Antibody Fv variants against a bacterial PIN domain-containing protein

The target was a bacterial PIN domain-containing protein: MRVFLDANVIFAAAISPDGRCNALFELASAGYCALLTSPHALEETRRNITAKYPEALTRLERDLIPKLIIVGEAPVSRVNWAMEMGLPLKDAPILATAVENRADLLVTGDKKHFGSFYGQILEGVTVVDPAEAIALLLNQEKL

The starting Fv, numbered sequentially along each chain, was: VH: QVQLVQSGAEVKKPGASVKVSCKAFGYTFTTHYIHWVRQAPGQGLEWVGWINPNKGSTNYAQKFQGRVTMTRDTSISTAYMELSRLRSDDTAVYYCARHDMLKKNFDIWGQGTMVTVSS VL: DIQMTQSPSSVSASVGDRVTIACRASESIRTKLNWYQQRPGKAPQLLIYAASNLQSGVPSRFSGSGSGTDFTLTINSLQPEDFATYYCQQSYRYPFTFGGGTKLEIK

Folding the sequences together gives this model.
Amino acid sequence: MRVFLDANVIFAAAISPDGRCNALFELASAGYCALLTSPHALEETRRNITAKYPEALTRLERDLIPKLIIVGEAPVSRVNWAMEMGLPLKDAPILATAVENRADLLVTGDKKHFGSFYGQILEGVTVVDPAEAIALLLNQEKL
Amino acid sequence: QVQLVQSGAEVKKPGASVKVSCKAFGYTFTTHYIHWVRQAPGQGLEWVGWINPNKGSTNYAQKFQGRVTMTRDTSISTAYMELSRLRSDDTAVYYCARHDMLKKNFDIWGQGTMVTVSS
Amino acid sequence: DIQMTQSPSSVSASVGDRVTIACRASESIRTKLNWYQQRPGKAPQLLIYAASNLQSGVPSRFSGSGSGTDFTLTINSLQPEDFATYYCQQSYRYPFTFGGGTKLEIK
């Protein structure tokens, strides 16, 4: 199970160790999934933590990043496809990279730009919020 | 054991509406999407849409947009599909199916509900 | 929409035979392909998901293979209970679409 994380999910995990987004990293450590992200998403996370919550930077670098698989960015043609789906240039690379790297899930908390995509399957990738991702991964084990 | 149990057969006239129910047993109803799939007599399978029982959100095939409404009642673990402005080519067996979103399959199906539309 | 084409539309075979059913997608669906069995008068039942994974409780004589656009379902040592119609279905994007079905008849 390959789970691609948007920057806002990694950010939330770093600033709230007892939160829902951090639980995804614990599930990965327990073997339920592999966590993927892009260099773009990771740099956005570093930038935002440095600006807003610098005290979480050590946790990001030491505890979270080692649990992530950093995958290659999508080609321009895939990014253009994502923009044609209705995403702005800022967000399109996230979807494009998840699709290009054959993720099973794209997890994002950005309801503003991704909200209409929740529950959709885009080129084999299912878009979900963090709560739904947790529920899906736990229910997989029960079966 | 996990199962989906649907309401009984319906006979309707053109222009009427039909509402089919799908009751879940043996699992937590809100953990899986419910999809609706139909099969006209002697024909293959056609996807109608899904409902997320937890959020109530829906997604309909374009062919049914504007005529189908999917709802649920989580207190009785039941999903519903209502199809309006019925035509004779809506005559089919309507199935509900549980969707395993991780494996992207329909692992549990209801027994089907025959809807016959005739004048 | 992704069109799914099955062949053959029907096949007659004897108990013990090996049967292969083909499914082709109009575009690449990677491995997002499921197989269902539908016995007469019954709901479909999942046999194989993600092209090659056997659903729990399904006999090992069933197997699936393929990726991209071309997929196969194989039944080794056909049994009398395997008389049914078989459907492939893509789960790559909505709307989900099914093949036209392959009716397996026992000689």

Every structure and binding effect described here was computed, not measured.

Trial 1 made light-chain Y94H, replacing a tyrosine that lay against target Gln120 and Ile121. The variant looked like a worse binder in the prediction than the starting reference. It had no reliable pose, so lost packing was only a possible cause.

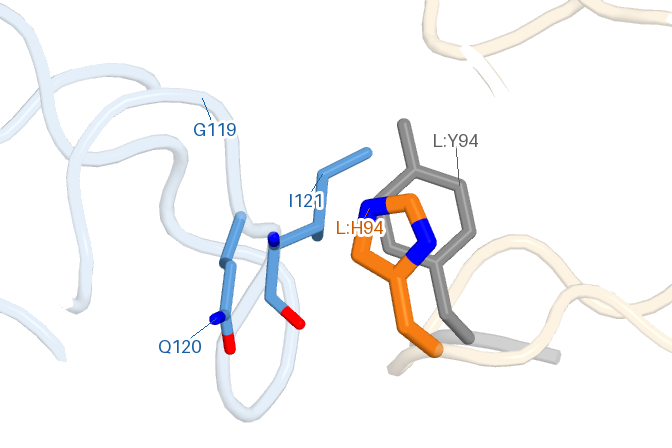
Light-chain Y94H near target Gln120 and Ile121, with the old side chain gray, the new one orange and the target's residues blue. In every panel, a dashed line is a polar contact in that particular model; a bond that most other predictions lack is treated as absent in the text.

Trial 2 combined heavy-chain M101Q and N105A. The methionine rested on target Thr126 and Leu136, while the asparagine had no lasting contact. Following these mutations, the Fv was expected to bind less tightly. Its placement was uncertain, and neither mutation could be blamed alone.

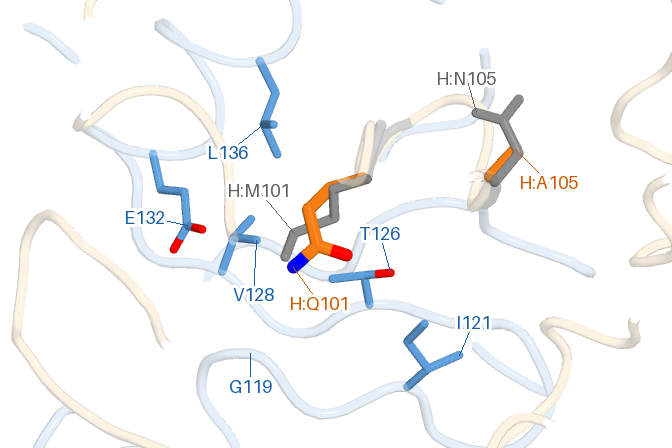
Heavy-chain M101Q and N105A with target Ile121, Thr126 and Leu136.

Trial 3 made heavy-chain T31D, where threonine grazed target Asn139. The result was a predicted loss of affinity. No dependable pose emerged, though a charge may have been unwelcome at this edge.

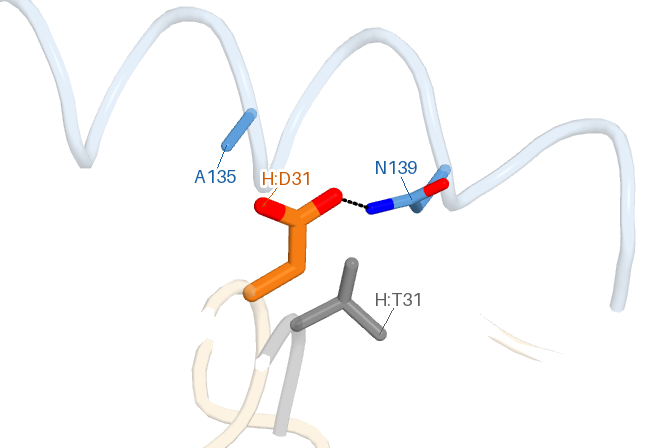
Heavy-chain T31D beside target Ala135 and Asn139.

Trial 4 paired heavy-chain N59Y and L102F. The asparagine brushed target Gln120, and the leucine sat among target Met1, Leu105, Leu136, Leu137 and Gln140. Predicted affinity was compromised. The complex could not be modelled with confidence; a rigid ring may have crowded the leucine's site, but the tyrosine could also have been responsible.

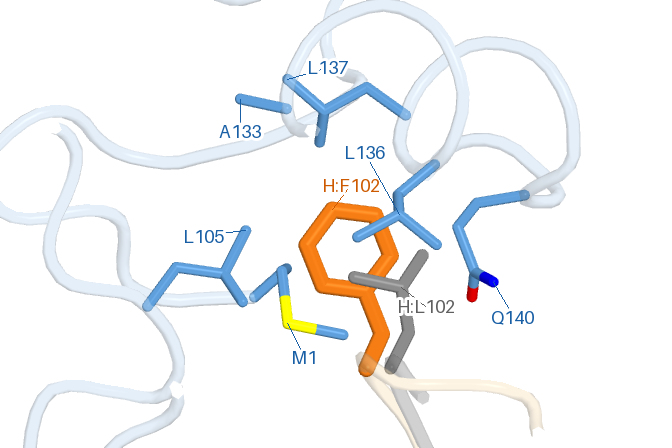
Heavy-chain L102F among target Met1, Leu105, Leu136 and Leu137.

Trial 5 made heavy-chain T31N and Y33Q. The threonine grazed target Asn139, while the tyrosine lay against target Gly119 and Glu132 and hydrogen-bonded to the latter. The Fv was now predicted to bind more readily and became the reference. The new residues made only light contact, the asparagine with target Ala135, Leu136 and Asn139, the glutamine with target Gly119. The benefit probably arose elsewhere: heavy-chain Asn52 gained a hydrogen bond to target Glu132, the heavy-chain Met101 backbone gained one to target Thr126, and light-chain Lys32 met target Gly124.

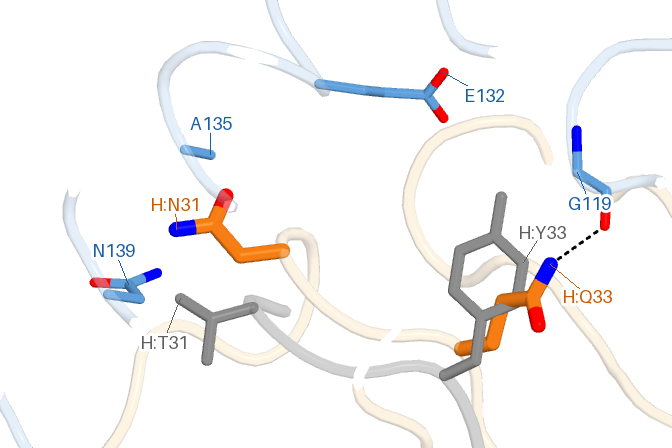
Heavy-chain Y33Q and T31N with target Gly119, Glu132, Ala135 and Asn139.

Trial 6 combined heavy-chain L102K with light-chain K32R. The leucine contacted target Met1, Leu105, Leu136 and Gln140; the lysine formed a salt bridge with target Asp104 and touched target Gly124. The modelled variant looked like a far worse binder than the reference and had no settled pose. Burying a charge among hydrophobic residues was a plausible cost, although the mutations were not separated.

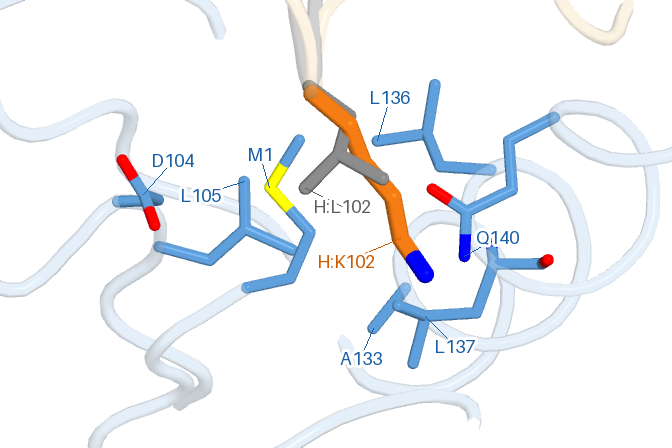
Heavy-chain L102K, laid onto the earlier design's pose, near target Met1, Leu105 and Leu136.

Trial 7 made light-chain Y94E, removing the ring that lay against target Gln120 and Ile121. With this mutation the Fv was expected to bind more tightly, and it became the reference. The glutamate only skimmed target Gly119, Gln120 and Ile121. However, light-chain Arg30 and the light-chain Tyr92 backbone gained hydrogen bonds to the backbones of target Val99 and Glu123, respectively, and heavy-chain Met101 reached target Glu132. The Fv may have seated better, but histidine's earlier result suggested that a smaller side chain alone was insufficient.

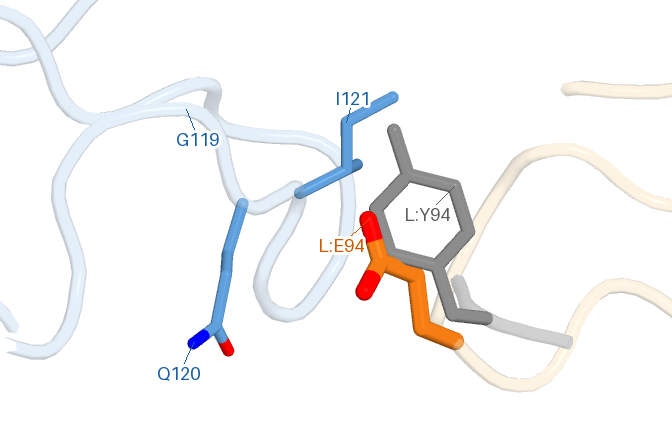
Light-chain Y94E beside target Gly119, Gln120 and Ile121.

Trial 8 paired heavy-chain Q33L and M101H. The glutamine by now hydrogen-bonded to the target Gly119 backbone, and the methionine contacted target Thr126, Glu132 and Leu136. A large loss of affinity was predicted, with no trustworthy pose. Leucine could not supply that hydrogen bond, and histidine may have fitted less well than flexible, nonpolar methionine; either could have contributed.

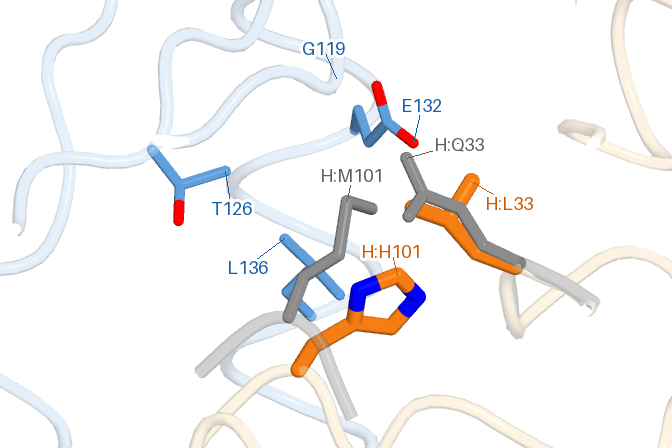
Heavy-chain M101H and Q33L, laid onto the earlier design's pose, with target Gly119, Thr126, Glu132 and Leu136.

Trial 9 made heavy-chain Q33Y, restoring tyrosine in place of the glutamine bonded to target Gly119. Computed affinity was reduced. The tyrosine again lay against target Gly119 and hydrogen-bonded to target Glu132, which lost its hydrogen bond with heavy-chain Asn52 and its salt bridge with heavy-chain Lys55. The bond from the heavy-chain Met101 backbone to target Thr126 also disappeared. This isolated reversal suggested that tyrosine's own contacts were worth less than those it displaced.

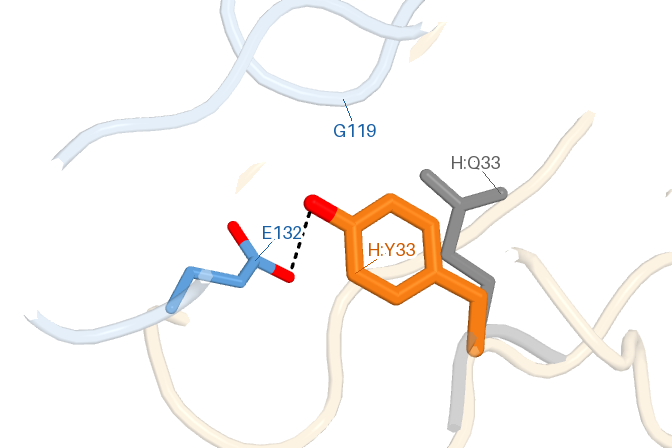
Heavy-chain Q33Y with target Gly119 and Glu132.

Trial 10 made heavy-chain K104Q. The lysine hydrogen-bonded to the backbones of target Asp104 and Gly124 and leaned on target Ile121. The Fv was now predicted to bind less readily. Glutamine kept the target Ile121 and Gly124 contacts and bonded to target Thr126, but no longer to target Asp104. The hydrogen bonds from heavy-chain Asn52 and Met101 were lost too. Lysine's reach and charge probably suited the backbone carbonyls better.

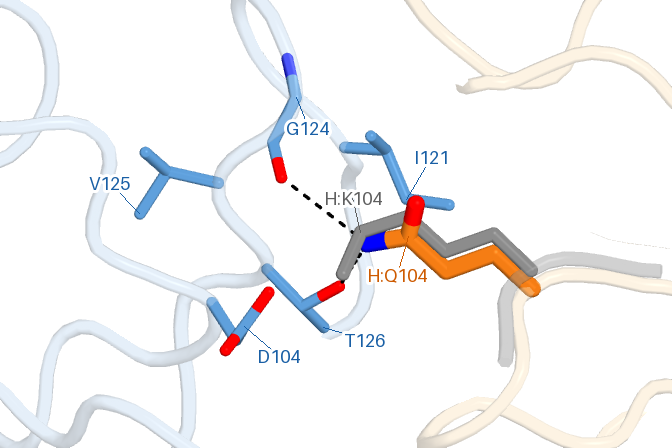
Heavy-chain K104Q with target Asp104, Ile121, Gly124 and Thr126.

Trial 11 combined heavy-chain W50H and K55I. The tryptophan covered target Gly119, and the lysine formed salt bridges with target Asp129 and Glu132. In the prediction, this looked like a far worse binder than the reference. Its pose was unresolved, and both the smaller ring and the missing charge were plausible causes.

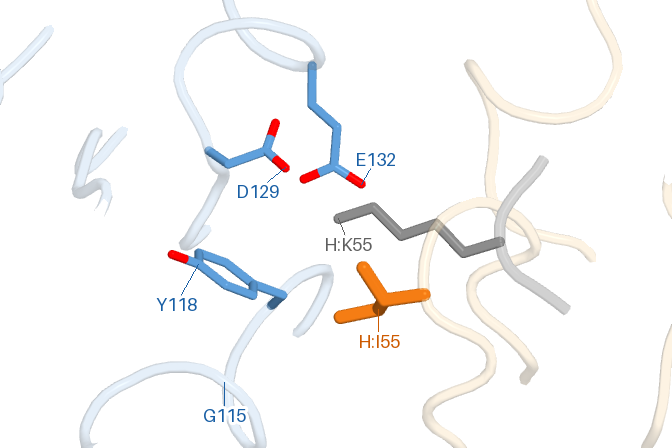
Heavy-chain K55I near target Tyr118, Asp129 and Glu132.

Trial 12 paired heavy-chain N59F and L102T. The asparagine brushed target Gln120, while the leucine nestled against target Met1, Leu105, Leu136 and Gln140. After these mutations, the Fv was expected to bind far less tightly. Phenylalanine settled against target Gln120, but threonine retained only target Met1. Lost hydrophobic packing seemed the likelier cause, although it was not isolated.

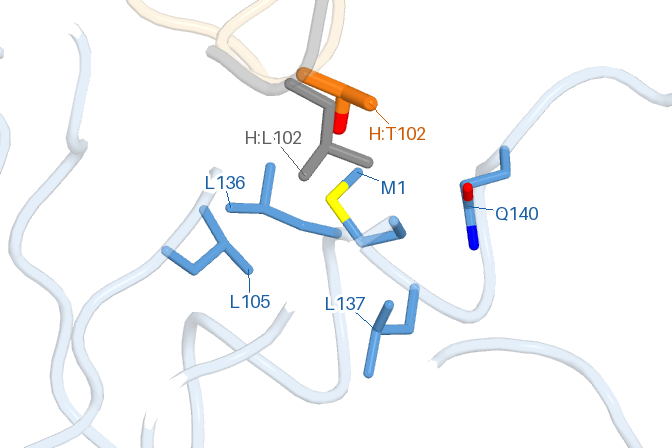
Heavy-chain L102T with target Met1, Leu105, Leu136 and Gln140.

Trial 13 combined heavy-chain N31T with light-chain F96L. The asparagine lightly touched target Leu136 and Asn139, and the phenylalanine rested on target Ile121. The pair gave a predicted gain in affinity and became the reference. Threonine only grazed target Asn139, as leucine did target Ile121. Light-chain Glu94 gained a backbone-to-backbone hydrogen bond with target Ile121, and heavy-chain Lys55 replaced heavy-chain Met101 in packing against target Glu132. The smaller leucine may have let its loop approach the target, but neither mutation could be credited alone.

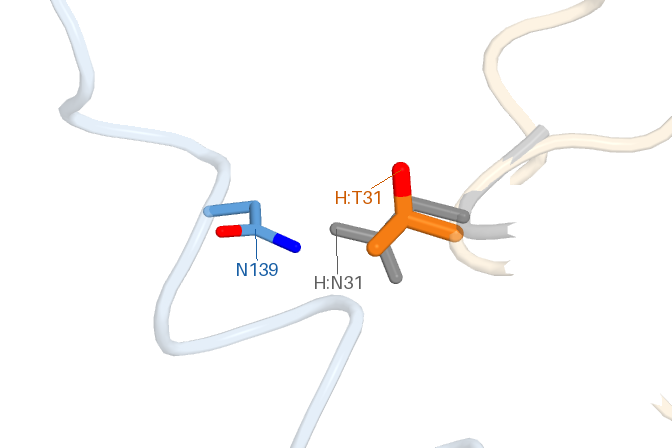
Heavy-chain N31T beside target Asn139.

Trial 14 made heavy-chain T31I, replacing the threonine that grazed target Asn139. Predicted affinity improved, and the variant became the reference. Isoleucine made slight contact with target Leu136 and Asn139, while heavy-chain Lys55 gained packing against target Tyr118 and heavy-chain Met101 against target Val128. A small shift in seating may have helped, since isoleucine's own contacts explained little.

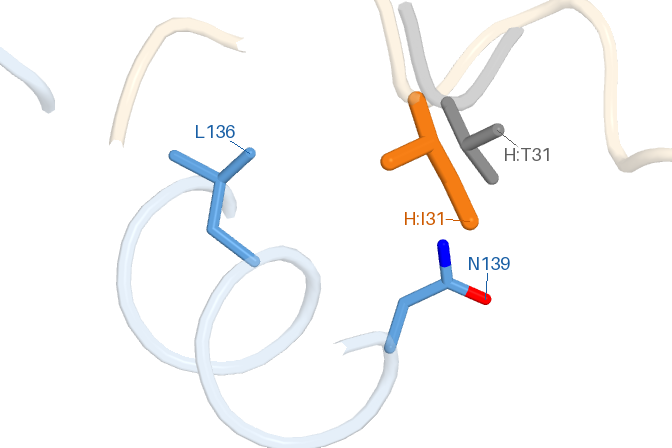
Heavy-chain T31I beside target Leu136 and Asn139.

Trial 15 made light-chain Q55E and Y92F. The glutamine had no persistent contact, while the tyrosine lay against target Glu123 and Gly124 and paired with both through backbone hydrogen bonds. The Fv was predicted to bind about as before, so the reference stood. Glutamate likewise made no lasting contact, and phenylalanine kept the tyrosine's contacts, suggesting that the hydroxyl was dispensable. Heavy-chain Lys104 gained a bond to the target Gly124 backbone, and light-chain Glu27 no longer sat near the like charge of target Glu123, without evident net benefit.

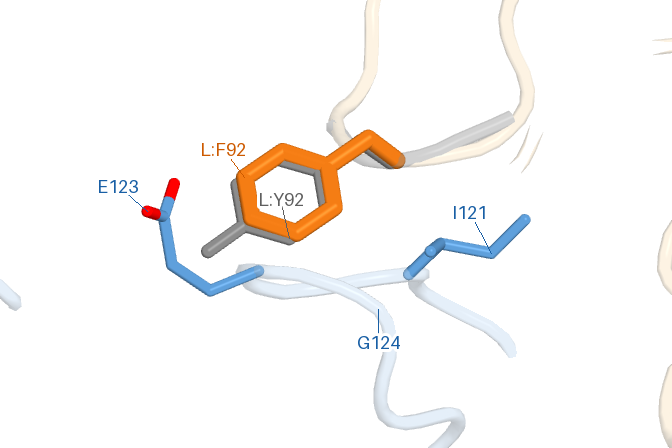
Light-chain Y92F with target Ile121, Glu123 and Gly124.

The best design came from trial 14 and was predicted to bind far better than the start. It carried heavy-chain T31I and Y33Q with light-chain Y94E and F96L: VH: QVQLVQSGAEVKKPGASVKVSCKAFGYTFTIHQIHWVRQAPGQGLEWVGWINPNKGSTNYAQKFQGRVTMTRDTSISTAYMELSRLRSDDTAVYYCARHDMLKKNFDIWGQGTMVTVSS VL: DIQMTQSPSSVSASVGDRVTIACRASESIRTKLNWYQQRPGKAPQLLIYAASNLQSGVPSRFSGSGSGTDFTLTINSLQPEDFATYYCQQSYREPLTFGGGTKLEIK

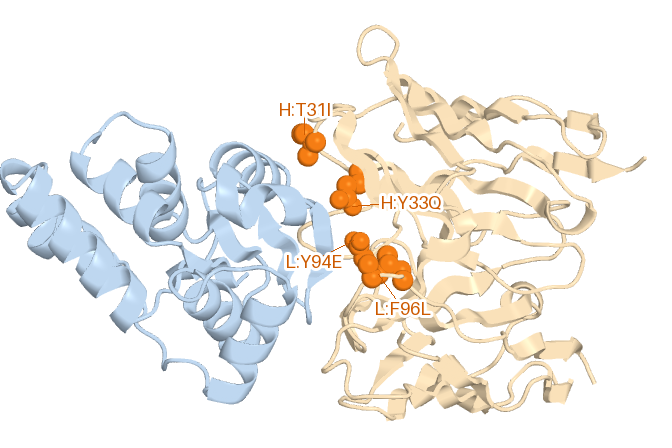
The final complex, with the target pale blue, the binder pale orange and the side chains that differ from the start as orange spheres.

The predictions favored nonpolar heavy-chain Met101 and Leu102 against the surface around target Leu136, and heavy-chain Trp50 over target Gly119. Positive charges served at heavy-chain Lys104, facing the target backbone, and at heavy-chain Lys55, facing target Asp129 and Glu132. Light-chain Lys32 and Arg93 paired with target Asp104 and Glu123, respectively. Of these binder residues, only heavy-chain Lys104 was tested alone, and light-chain Arg93 was never varied.

Around that core, the predictions favored residues that appeared to let their neighbors engage: heavy-chain Ile31 and Gln33, light-chain Glu94 and, less certainly, light-chain Leu96. Either tyrosine or phenylalanine served at light-chain position 92. They disfavored heavy-chain Asp31, Tyr33 and Gln104 and light-chain His94. On the evidence of paired mutations, they also argued against polar replacements for heavy-chain Met101 and against charged, aromatic or short polar replacements for heavy-chain Leu102.